The binder covered a largely helical surface of the target, a ribbon-helix-helix protein CopG domain-containing protein. Across these helices and their adjoining loops, acidic side chains lay interspersed with hydrophobic ones.

Target sequence: MTSDARFVIISGQESLSDLHEMLLDVDRHLKLSRFALVTLLRRYLEDHISAEGVVDLMEALEMNERVNVDTPRDVGINDVLFELANPEINGDLTKAKALSLIKTLSSKGDGG

The starting design was a 66-residue minibinder with two helices, and it could not be placed on the target with confidence.

Starting sequence: QPNVSPEDPEKLDPILRFVFRLLPGVFRKAEAILRRLGLTPGEMKDFRDYFRQVKKYLVERFEQQQ

Predicted starting complex, target first:
């Protein structure tokens, strides 16, 4: 298994401004994992980032062709992105929703 | 008697969700082009704001059909 130096792993601990700046880099692909999503949702639960900040980021992630989920067919990650990026049809992000999504993401990991 | 579900007014939700699943693909292609043209982060935010307005319009349009 080769380490692909063209991929940058999103940890979920980056500042929102850094994440948006990373999305502008045309030469690099970004890897998005369940762990990174859980980390972002926990930061929302801890009031470190706003619901609007999460929604803006999820929209940007959905819109960027260089963002790769851990597996191309990980329906759980794509479903969470869809849920969070589209509050217009899915409802606003709340702490209850964040807890539910964390539970879903944690139970469907590769180790699970 | 015809078997008409009292919940028939909610058929638009699956259609709206299907459309919302397709929209990011269209805008991803547009975003890639705009980025190659050198739009700034502020201009890219303006483009995403337009995309958000399109999503709001679609919700309003579909709700008016109920």
């Amino acid at each position: 298994m080769t380490s692909d130096a063209r991929f940058v792993i999103i940890s979920g601990q980056e500042s929102l401004s850094d994440l948006h700046e990373m999305l502008l880099d045309v030469d690099r692909h970004l890897k998005l994992s369940r762990f990174a999503l859980v980390t972002l949702l926990r930061r929302y639960l801890e009031d470190h980032i706003s619901a609007e900040g999460v929604v803006d980021l999820m929209e940007a992630l959905e819109m960027n062709e260089r963002v790769n989920v851990d597996t191309p067919r990980d329906v759980g990650i794509n479903d969470v992105l869809f849920e969070l990026a589209n509050p217009e049809i899915n409802g606003d992000l709340t702490k209850a929703k964040a807890l539910s999504l964390i539970k879903t993401l944690s139970s469907k990991g590769d180790g699970g | 008697q015809p078997n008409v579900s009292p919940e028939d007014p909610e058929k638009l939700d699956p259609i709206l969700r299907f459309v919302f699943r397709l929209l990011p693909g269209v805008f991803r292609k547009a975003e890639a082009i705009l980025r190659r043209l050198g739009l700034t982060p502020g201009e890219m935010k303006d483009f995403r704001d337009y995309f958000r307005q399109v999503k709001k319009y679609l919700v309003e349009r579909f709700e008016q059909q109920q």

All structures and binding outcomes described here were computed, not measured. Each variant was made from the incumbent, the best design up to that point, and compared with it.

Predicted binding after L16→M was about the same. This exchange of similar hydrophobic side chains in the first helix left the binder's placement uncertain, and it was not kept.

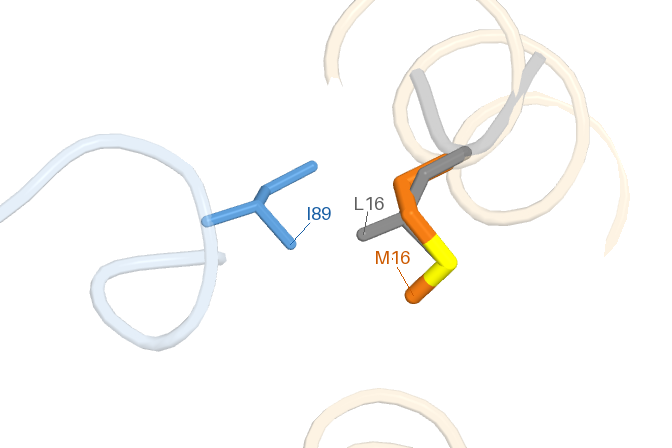
L16→M is shown with target I89, with the old side chain in gray, the new one in orange and the target residue in blue. The close-ups each come from a single predicted structure, whose polar contacts are dashed; some don't hold up in repeat predictions, and the text doesn't count them.

R28→K was judged neutral for predicted binding. The lysine, in the first helix, lay against target M63, N64 and E65, but the starting design offered no reliable contacts for comparison. The starting design remained the incumbent.

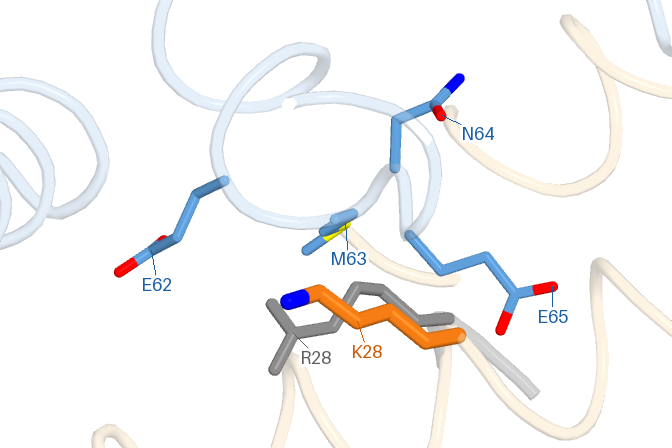
R28→K is shown with target E62, M63, N64 and E65.

The variant with F20→P and F47→M, modelled with the target, appeared to be a weaker binder. Neither design docked reliably, so contacts could not explain the loss. Proline may have distorted the first helix, although its effect was not separated from the change in the second. Both were discarded.

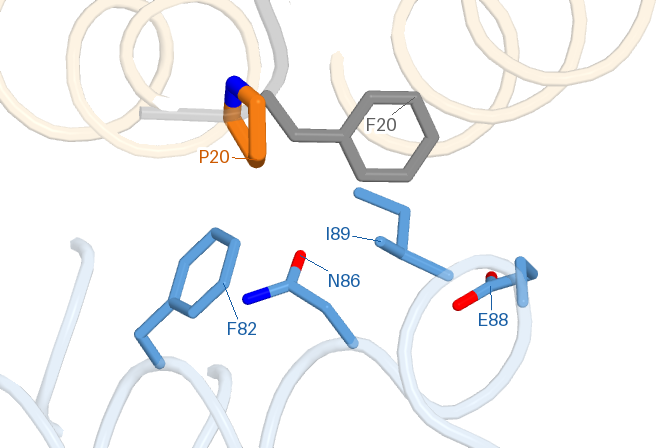
F20→P is shown with target F82, N86, E88 and I89.

Adding P24→T and F62→Y was predicted to make binding tighter. Binder T24 rested on target E62, while binder Y62, in the second helix, made no consistent contact. Replacing proline restores a backbone hydrogen-bond donor and may have steadied the first helix, but neither change was tested alone. This variant became the incumbent.

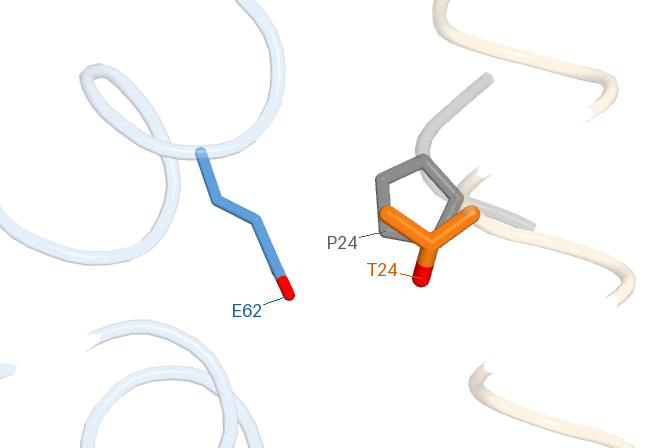
P24→T is shown with target E62.

With E31→R engineered into the binder, the target was expected to find it a tighter partner. The glutamate, in the first helix, had only grazed target M63, N64 and E65. Arginine lay against N64 and formed a salt bridge with E65, suggesting that repulsion had given way to attraction. Elsewhere, binder R35 gained a salt bridge with target E65 and contact with R66, and binder R48 paired with target E59. The change was carried forward.

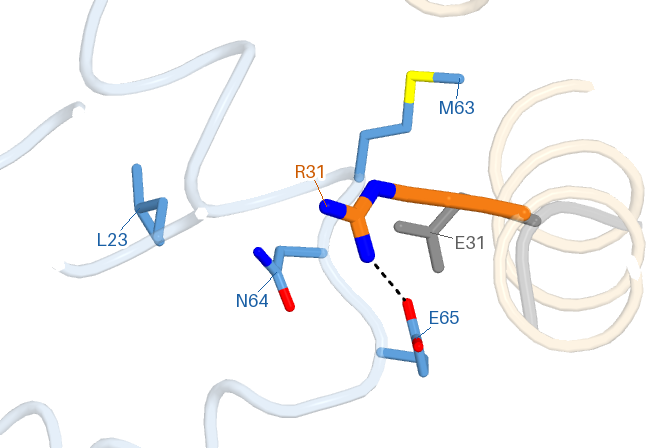
E31→R is shown with target L23, M63, N64 and E65.

In the variant with F27→K, R28→G, A32→P and F51→Y, the modelled association was far weaker than in the incumbent. Binder F27, R28 and F51 had all touched target M63, R28 had hydrogen-bonded to the target backbone at E62 and N64, and binder A32 had met target E65. The variant no longer docked reliably and was dropped. Lost packing was one plausible cause, and the arrival of glycine and proline in the first helix was another.

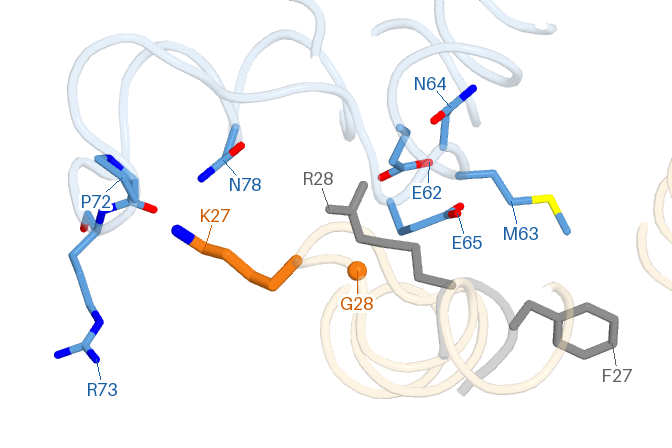
R28→G and F27→K are overlaid on the earlier design's pose, with target residues including E62, M63, N64 and E65.

Computed binding after R28→A and K55→S was far weaker. Binder K55, in the second helix, had formed a salt bridge with target E59 and a hydrogen bond with N86. The short replacements probably could not supply these links or the bonds from binder R28 to the target backbone, and the binder's position became uncertain. Neither change was kept.

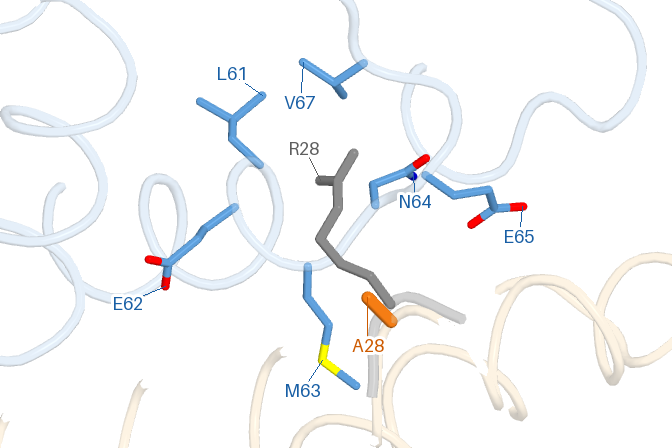
R28→A is overlaid on the earlier design's pose, with target L61 through E65 and V67.

The combination of F20→M, R21→K, R28→E and R48→V was judged a heavy loss for predicted binding. Binder F20 had lain against target F82, N86, E88 and I89. Binder R21 had paired with target D79, and binder R48 with target D56 and E59. No dependable placement remained, and the set was rejected. The drop in positive charge probably suited this acidic surface poorly, though no single change could be blamed.

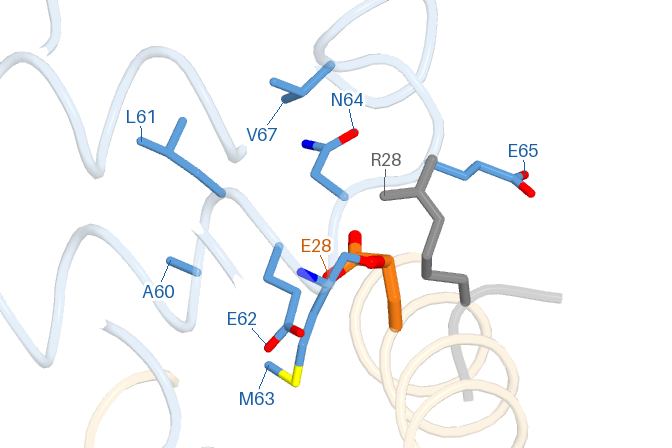
R28→E is shown with target A60 through E65 and V67.

Modelled in complex, the variant with R28→K and V59→F seemed a stronger binder. Binder K28 gave up the arginine's bonds to the target backbone and lay against target E65. In the second helix, binder V59 had reached only target E88, whereas phenylalanine also covered I89, and binder K45 gained contact with target L24. The earlier neutral result for R28→K pointed toward the larger hydrophobic side chain as the cause, but that result came from a different background. Both changes were retained.

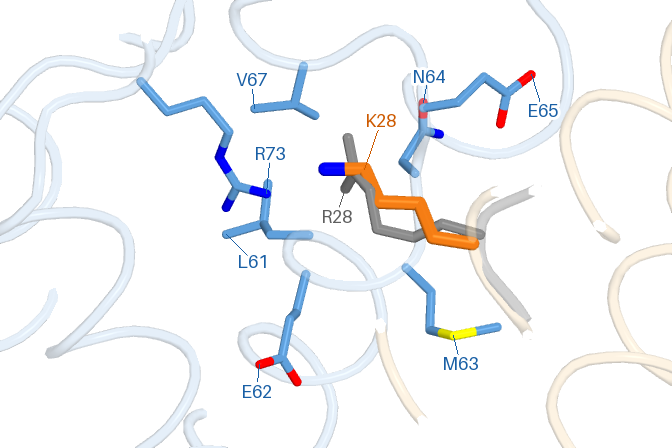
R28→K is shown with target L61 through E65, V67 and R73.

Adding F47→H and E63→F was expected to make binding far weaker. Binder F47 had sat against target M63, which histidine only brushed, and binder R31 lost its packing against target N64. Binder position 63, late in the second helix, had no regular partner before or after. Looser packing may have contributed, but these modest shifts did not clearly explain so large a loss. The incumbent stood.

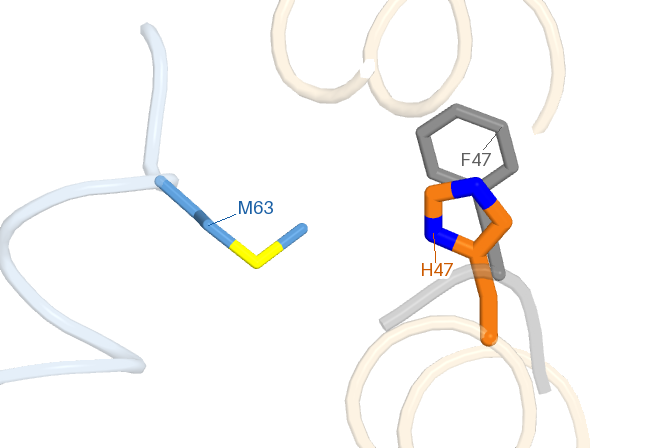
F47→H is shown with target M63.

Once L12→V and R21→W were built in, the binder was predicted to be a looser partner. Binder V12, in a loop, met target I89 more fully than leucine had. Binder W21 kept the contact with target F82 but lost the salt bridge with D79, which seemed the likelier cause of the decline. The pair was not kept.

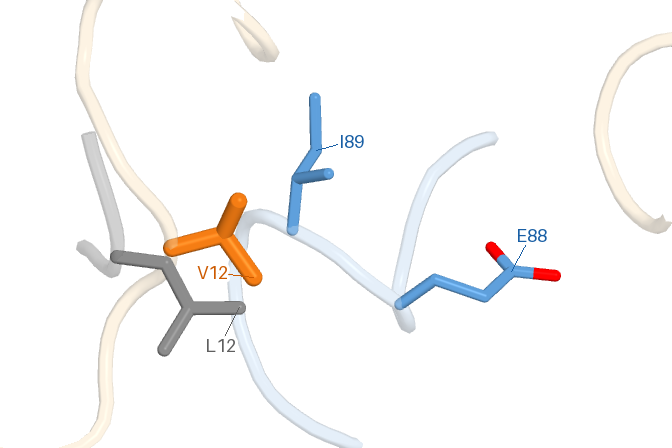
L12→V is shown with target E88 and I89.

In the D8→Q variant, the computed association was about as strong as in the incumbent. Neither side chain at this loop position engaged the target consistently, which probably explained why removing the charge mattered little. The incumbent was unchanged.

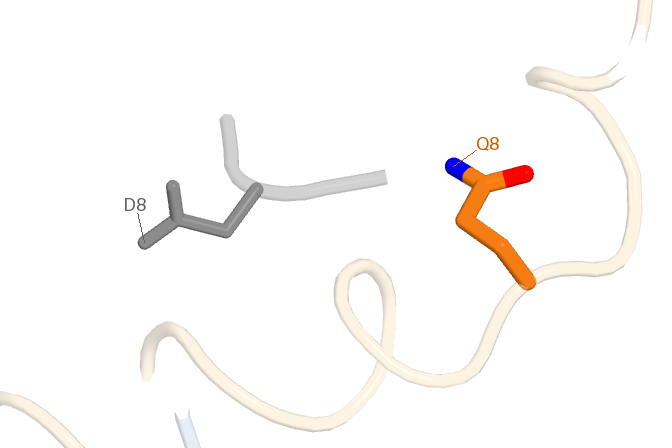
D8→Q is shown with the old binder overlaid on the new pose and no target residue near enough to draw.

Predicted binding after F20→I, F47→H, R48→L and F51→Y was stronger. Binder I20 kept target F82 and I89 but let go of N86. Binder L48 gave up the salt bridges with target D56 and E59 and lay on the nonpolar A60 and M63. Binder Y51 still met M63, while H47 only skimmed it. Binder R52 and K55 gained hydrogen bonds to the target backbone at D56 and A85, respectively, perhaps offsetting the lost arginine.

All four changes were carried forward. F47→H and F51→Y had each appeared in a rejected variant, so those losses probably depended on the accompanying changes or the background.

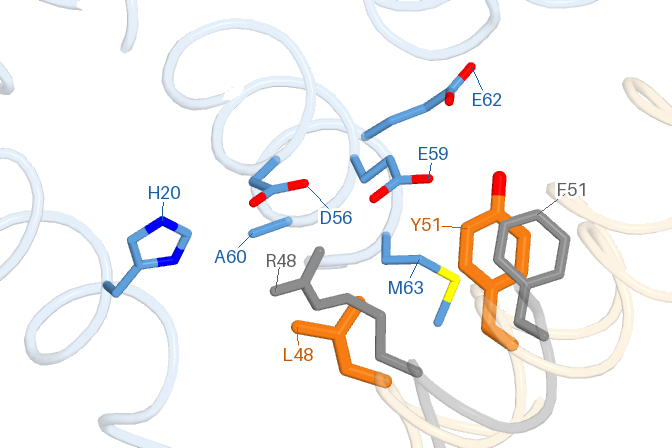
R48→L and F51→Y are shown with target H20, D56, E59, A60, E62 and M63.

Together, R17→A, A32→G, L39→A and K56→R were judged a gain for predicted binding. Binder A17 stayed against target F82 and I89, though it lost the arginine's hydrogen bond to N90. Binder G32 made less contact with target E65, binder position 39 remained at the fringe of target V26, and binder position 56 had no steady partner. A small nonpolar residue may have suited the F82 and I89 patch, but the contacts did not account for the gain. This variant became the incumbent.

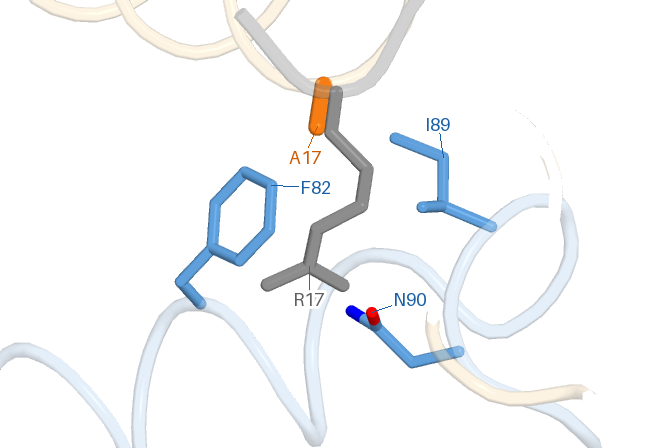
R17→A is shown with target F82, I89 and N90.

The variant with V19→T and E60→A, modelled with the target, seemed no different as a binder. Neither position, one in each helix, held a lasting contact with the target before or after. The changes were not adopted.

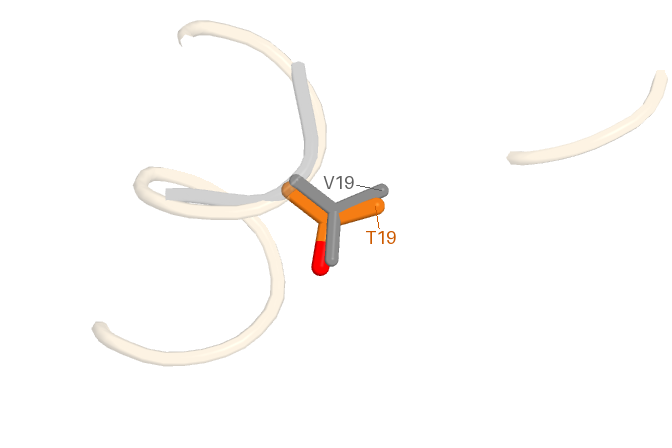
V19→T is shown with no target residue near enough to draw.

Adding K28→R and M44→E was predicted to weaken binding greatly. Arginine kept the lysine's contacts with target M63, N64 and E65 and regained the backbone hydrogen bonds. Binder M44 had rested on target V26, whereas glutamate only grazed L23, L24, V26 and R66, and binder P41 lost target L24. Since arginine at position 28 had been tolerated earlier, placing a charge beside this mostly hydrophobic patch was the more likely cause. Both changes were discarded.

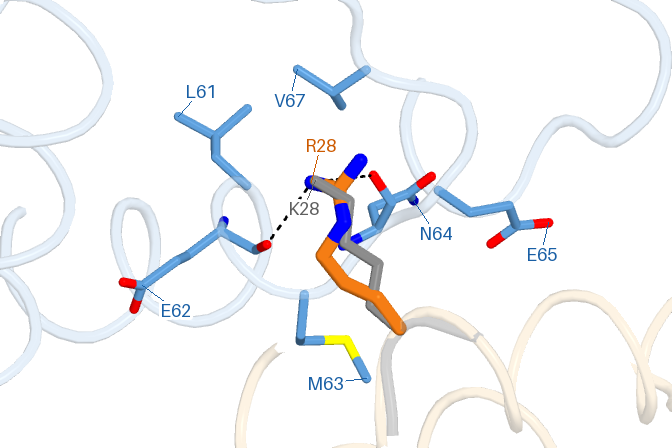
K28→R is shown with target L61 through E65 and V67.

With E10→A, A39→Y, K55→Q and F59→Y introduced, the target was expected to find the binder a far looser partner. The binder's loop residues E10 and A39 had made only glancing contacts. By contrast, binder K55 had linked target E59, A85 and N86, and binder F59 had covered target E88 and I89. The variant could not be placed reliably and was rejected. Loss of the lysine's charge would also fit the earlier K55→S result, although neither variant isolated it.

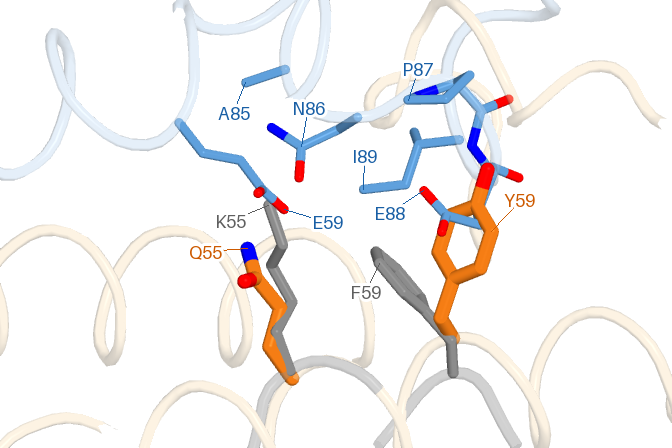
K55→Q and F59→Y are overlaid on the earlier design's pose, with target E59 and A85 through I89.

The best design overall combined R17→A, F20→I, P24→T, R28→K, E31→R, A32→G, L39→A, F47→H, R48→L, F51→Y, K56→R, V59→F and F62→Y. It was predicted to bind far better than the starting design, and its interface was modelled with confidence.

Final sequence: QPNVSPEDPEKLDPILAFVIRLLTGVFKKARGILRRLGATPGEMKDHLDYYRQVKRYLFERYEQQQ

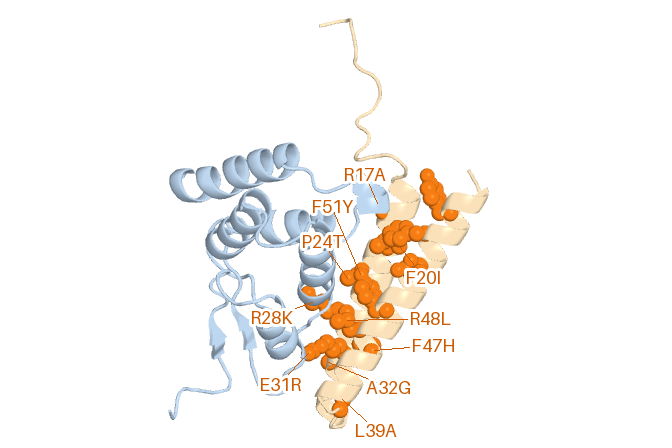
The final complex is shown with the target in pale blue, the binder in pale orange and the side chains that differ from the start as orange spheres.

The predictions favored a binder that met the target's acidic residues with long, positively charged side chains. Binder R21 paired with target D79, binder R31 and R35 with target E65, and binder R52 and K55 with target E59. Only E31→R was shown to help on its own. At binder position 28, beside target M63 through E65, either lysine or arginine was accommodated.

Around these charges, the predictions favored nonpolar packing in three places. Binder L16, A17, I20 and F59 covered the patch formed by target F82 and I89. Binder L48 and the aromatic Y51 met target M63, with binder T24 on the neighboring E62. Binder P41, M44 and K45 lay over target L24 and V26.

Disfavored variants put proline into the first helix, placed acidic residues at binder positions 28 or 44, shortened position 28 to alanine or glycine, or removed the positive charge at 21 or 55. Each of these came with other changes, so they marked likely hazards rather than established causes. Changes away from the interface, at binder positions 8, 19 and 60, made little predicted difference.